The site on this bacterial methyltransferase family protein poses a problem of mixed chemistry. A helical surface bearing glycine, glutamine and proline lies among arginines and loops with acidic side chains. A binder has to cover the uncharged surface while finding partners for charges of both signs. Here the binder is a nanobody of 113 residues.

Target: MDANSPNKYAGSELELFSAVRNWKAYWCGQIQPLVEGDVLEVGAGIGSNTCVLDDGSARRWLCLEPDPELCIELRENVRATAAQRCYDTVCGTLASLDGQSFDTIVYIDVLEHIKDDRQELKRAASLLRPGGHLIVLSPAHNRLFSPFDAAIGHFRRYNRSMLQAISPAGLRLERMRYLDCAGMLLSAANMLLLRQSMPSKAQLQVWDRWIIPISRVLDPVFLYSVGKTIIAVWSKPER

Starting nanobody: DVQLQASGGGSVQAGGSLRLSCVASQNISRFSRVGWYRQVPGSQRERVALINPGEIFYAGSVEGRFTISRDNAKNSIYLQMNNLKPEDSAVYYCRAIEYVSYWGQGTQVTVSS

Every structure and effect described here is computed, and none comes from measurement. Numbering runs sequentially along each chain and follows no antibody scheme.

At the start, the nanobody's framework residues Tyr37 and Arg47 engage target Asp55. From its CDR loops, Arg33 and Arg95 hydrogen-bond to target Gln32, Phe57 rests on target Pro33, and Tyr99 lies against target Arg21.

## Mutant 1

Ile28Leu/Ser32Asp, in CDR1, is predicted to be advantageous. Ser32 only grazes target Arg216, whereas Asp32 lies against it and forms a salt bridge. Neither residue at binder position 28 makes a lasting target contact, so the charge pair is the likelier cause, although it is not tested alone. Both substitutions are carried forward.

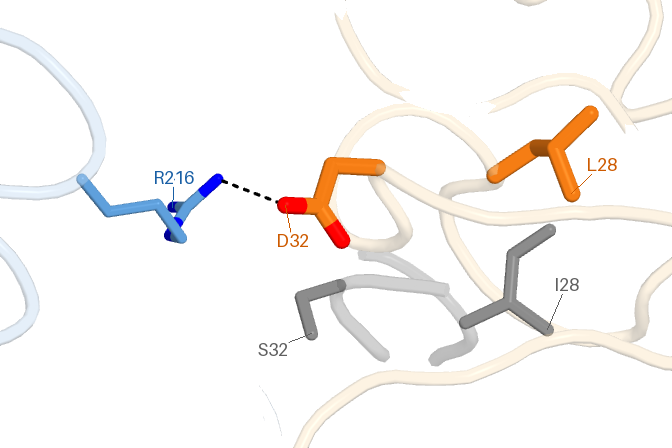
Ile28Leu/Ser32Asp with target Arg216, showing old side chains in gray, new ones in orange and target residues in blue. Dashes in these pictures mark polar contacts in a single prediction; the text goes by what most predictions agree on, which may be fewer bonds.

## Mutant 2

Leu50Ala/Glu98Leu is predicted to be severely damaging. Leu50 in CDR2 lightly touches target Pro33, as Glu98 in CDR3 does target Ala25. The mutant cannot be placed reliably on the target, so its contacts offer no explanation.

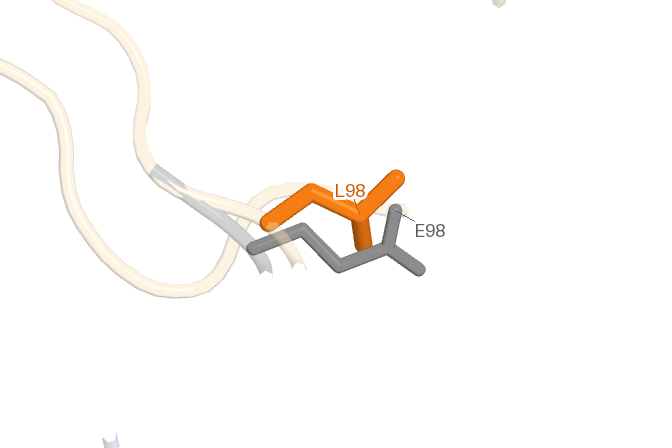
Glu98Leu, overlaid on the earlier pose, with no target residue near enough to draw.

## Mutant 3

For Pro53Asn in CDR2, the predicted effect is highly damaging. Pro53 only skims target Tyr224, yet without it no convincing binding mode emerges. Proline restricts the backbone, so its value may lie in shaping the loop.

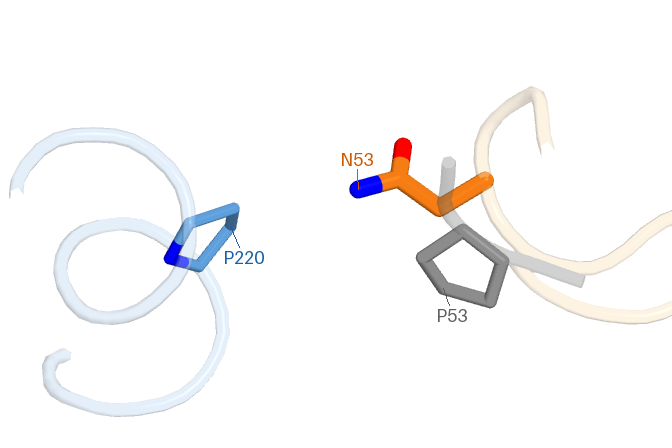
Pro53Asn, overlaid on the earlier pose, with target Pro220.

## Mutant 4

Ile97Lys, in CDR3, is predicted to be very damaging. Ile97 has no stable target contact, and the mutant's position on the target is uncertain. An added positive charge may be hard to accommodate in these surroundings.

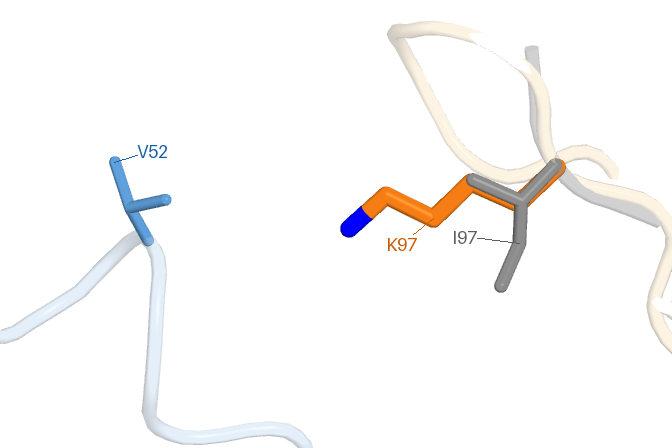
Ile97Lys, overlaid on the earlier pose, with target Val52.

## Mutant 5

The CDR3 substitution Val100Asp is predicted to be highly advantageous. Valine makes no consistent contact, but aspartate forms a salt bridge with target Arg21. Pairing this positive charge appears to outweigh the loss of a bridge between binder Arg95 and target Asp55. Asp100 joins Leu28 and Asp32 in the best design so far.

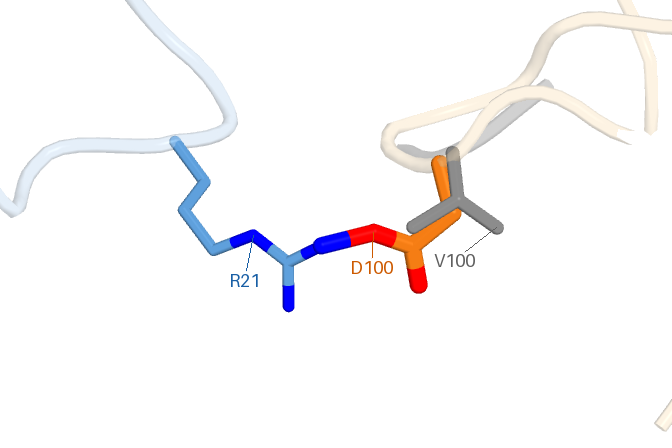
Val100Asp with target Arg21.

## Mutant 6

Together, Arg33Leu/Glu98Asp are predicted to be strongly damaging. Leu33 lies against target Gly29 and Gln32 but cannot supply arginine's hydrogen bond to the latter. Asp98 keeps a faint contact with target Ala25 and loses one with target Arg216. The missing hydrogen bond may be costly in this background, but the two effects cannot be separated.

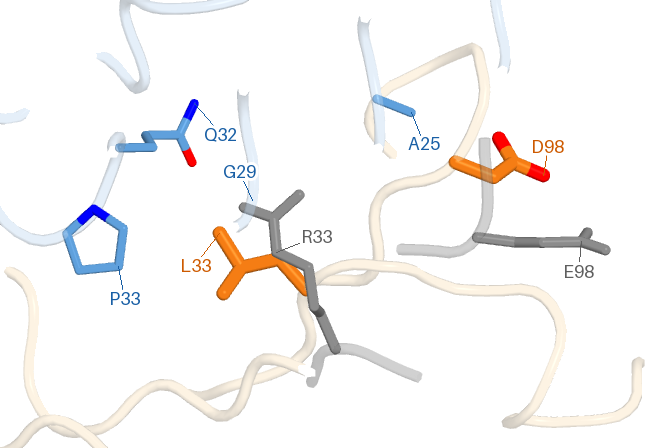
Arg33Leu/Glu98Asp with target Ala25, Gly29, Gln32 and Pro33.

## Mutant 7

Phe57Tyr/Arg95Leu is predicted to be damaging. In CDR2, tyrosine covers target Pro33 as phenylalanine does. In CDR3, Leu95 gives up the hydrogen bond to target Gln32 and finds no steady replacement, making it the more probable culprit.

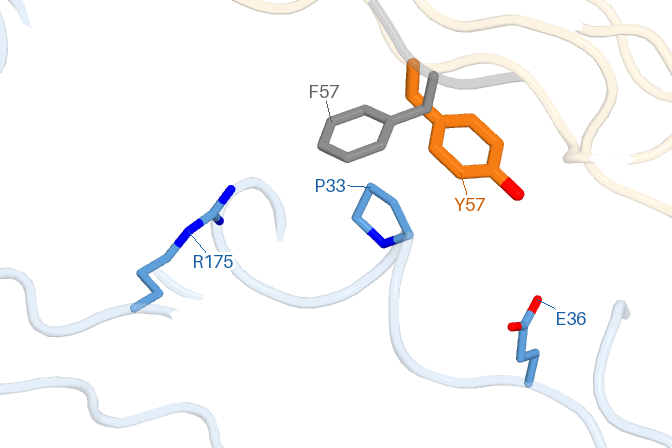
Phe57Tyr with target Pro33, Glu36 and Arg175.

## Mutant 8

Phe57Tyr/Glu98Asn is predicted to be tolerated, with essentially no change. Tyr57 stays on target Pro33 and adds a hydrogen bond to target Glu36, while Asn98 remains as peripheral as glutamate. This strengthens the suspicion that Arg95Leu harms the previous mutant. It also shows that an extra hydrogen bond need not improve a design, and neither substitution is kept.

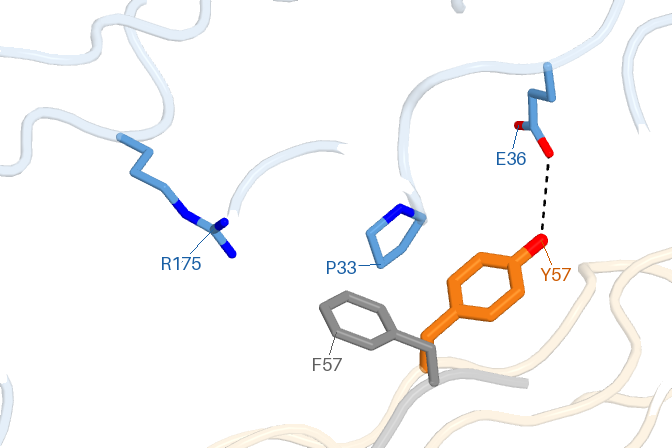
Phe57Tyr shown beside target Pro33, Glu36 and Arg175.

## Mutant 9

In CDR1, Asp32Glu/Arg33Gln is predicted to be severely damaging. Glu32 preserves the salt bridge to target Arg216. Gln33, however, hardly reaches target Gly29 and Gln32, losing both arginine's packing and its hydrogen bond. This looser hold on the helix plausibly accounts for the result.

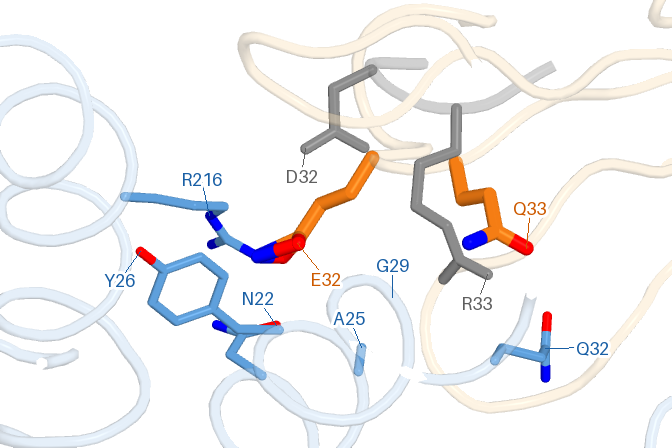
Asp32Glu/Arg33Gln with target residues including Gly29, Gln32 and Arg216.

## Mutant 10

Ile97Lys, now in the presence of Asp100, is predicted to be damaging. Unlike isoleucine, the lysine brushes target Cys28, Gln32 and Val52, but it forms no hydrogen bond. Binder Glu55 also loses its salt bridge to target Arg177. A charge drawn toward the interface without a partner may not repay the cost of shedding water.

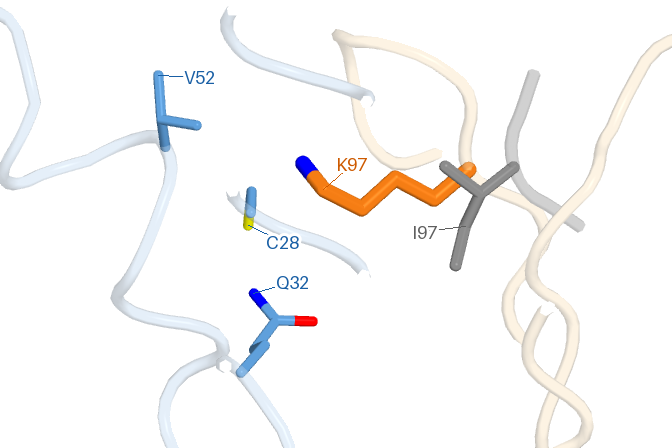
Ile97Lys with target Cys28, Gln32 and Val52.

## Mutant 11

The combination Arg33Leu/Ile97Lys is predicted to be strongly advantageous. Leu33 trades arginine's hydrogen bond for packing across target Gly29, Gln32 and Pro33. Lys97 now settles against target Cys28 and Gln32 and hydrogen-bonds to the backbone of target Val52. Binder Ser29 also gains a backbone hydrogen bond to target Arg216.

Only Arg33Leu distinguishes this mutant from the last, so leucine helps when Lys97 is present. Both positions face target Gln32, and removing the arginine may relieve crowding and charge repulsion, letting the lysine reach its partner. Both substitutions enter the best design so far.

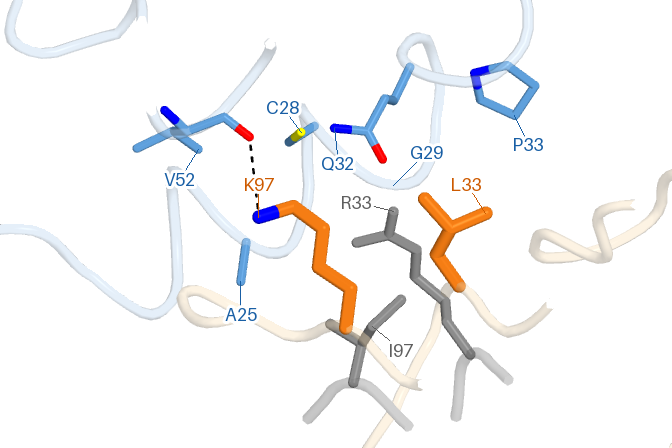
Arg33Leu/Ile97Lys with target Ala25, Cys28, Gly29, Gln32, Pro33 and Val52.

## Mutant 12

Ser29Ala/Leu33Lys is predicted to be highly damaging. No dependable complex results, so the fate of Ser29's backbone bond and Leu33's packing is unknown. A positive charge at binder position 33 could restore the proposed conflict with Lys97.

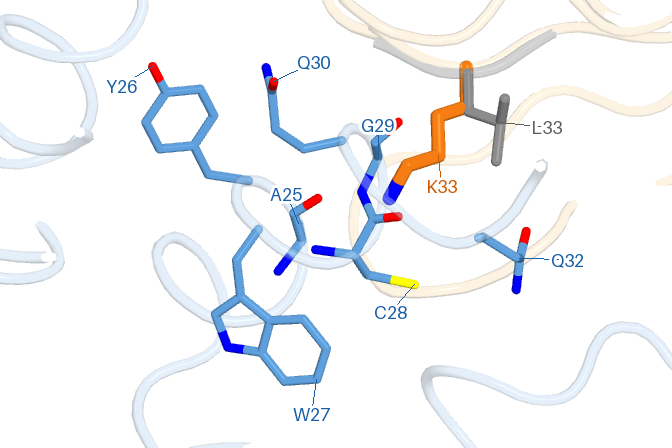
Leu33Lys, overlaid on the earlier pose, with target residues including Cys28, Gly29 and Gln32.

## Mutant 13

A very damaging effect is predicted for Ser29Asp/Phe57Ile. Asp29 loses the backbone hydrogen bond to target Arg216 and forms no salt bridge in its place. Ile57 still meets target Pro33 but not target Leu34, which the broader aromatic ring reaches. Either loss could contribute.

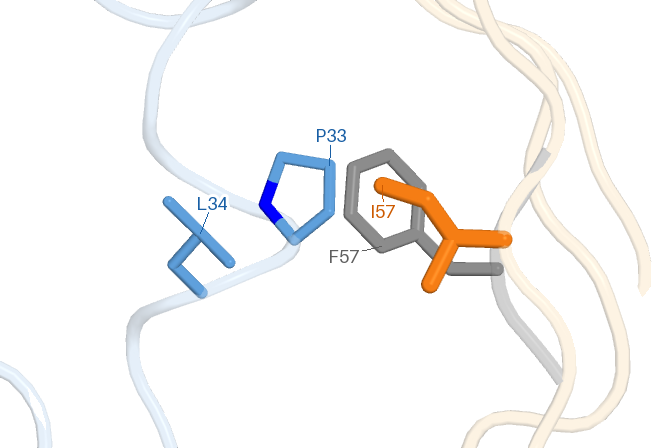
Phe57Ile with target Pro33 and Leu34.

## Mutant 14

Glu98Ala is predicted to be tolerated, leaving the design about level. Both side chains merely graze target Ala25, suggesting that the carboxylate adds little. The best design so far retains Glu98.

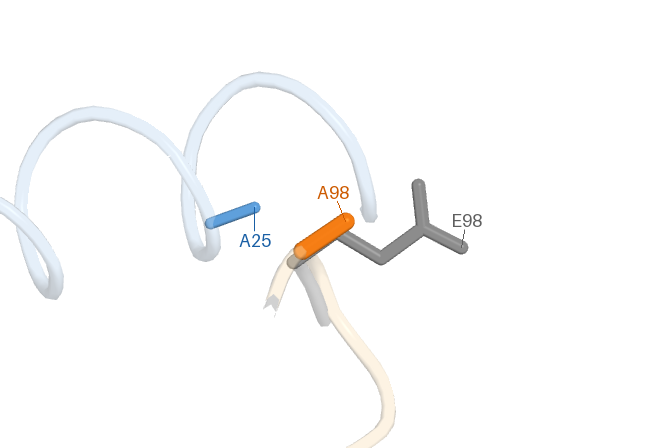
Glu98Ala with target Ala25.

## Mutant 15

Leu50Phe/Tyr99Arg is predicted to be severely damaging. Beforehand, Leu50 rests on target Pro33, and Tyr99 on target Arg21, Lys24 and Val52. The mutant has no trustworthy bound arrangement. Phenylalanine might crowd the proline, or the two basic target residues might repel arginine.

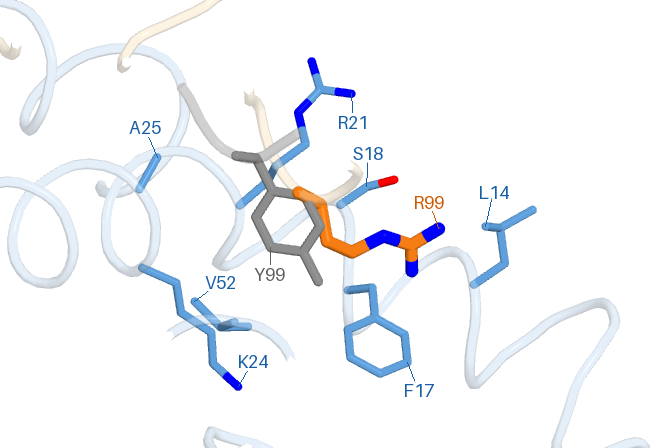
Tyr99Arg with target residues including Arg21, Lys24 and Val52.

## Mutant 16

Pro53Glu/Arg95Asp is predicted to be strongly damaging. Glu53 exchanges proline's light contacts for a marginal one with target Arg216, and Asp95 loses the hydrogen bond to target Gln32. Earlier mutants at these positions suggest that both substitutions may do harm.

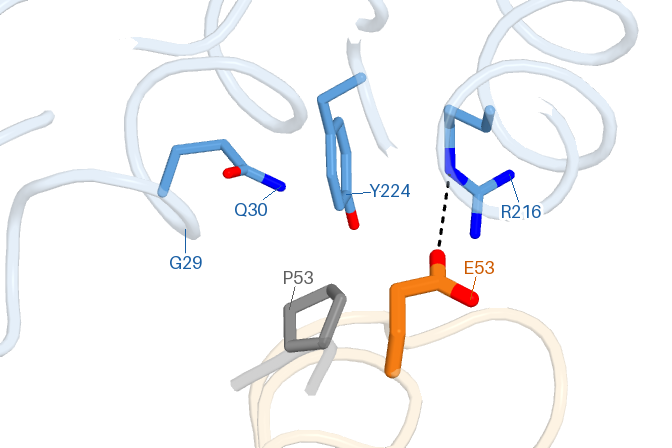
Pro53Glu with target Gly29, Gln30, Arg216 and Tyr224.

## The resulting design

The best design overall is mutant 11, carrying Ile28Leu/Ser32Asp/Arg33Leu/Ile97Lys/Val100Asp. It is predicted to be far better than the starting nanobody, and its interface is modelled with confidence.

Final nanobody: DVQLQASGGGSVQAGGSLRLSCVASQNLSRFDLVGWYRQVPGSQRERVALINPGEIFYAGSVEGRFTISRDNAKNSIYLQMNNLKPEDSAVYYCRAKEYDSYWGQGTQVTVSS

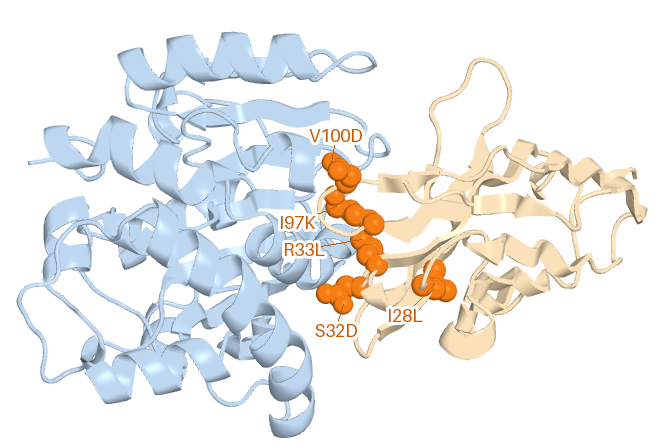
The final complex, with the target in pale blue, the binder in pale orange and the substituted side chains as orange spheres.

The predictions favor a binder that covers the target helix around Gln32 and Pro33 and pairs the flanking charges. Acidic side chains at binder positions 32 and 100 meet target Arg216 and Arg21. Leu33, Leu50 and an aromatic ring at position 57 cover target Pro33, while Tyr99 lies against target Arg21 and Lys24. Polar anchors come from Arg95 at target Gln32, Tyr37 and Arg47 at target Asp55, and Lys97 at the backbone of target Val52.

Leu33 and Lys97 are best introduced together, whereas binder position 98 accepts alanine or asparagine. The predictions argue against replacing binder Pro53 or Arg95 and against positive charges at both 33 and 97. More tentatively, since the evidence comes from double substitutions, they disfavor resizing Leu50 or removing the aromatic rings at 57 and 99.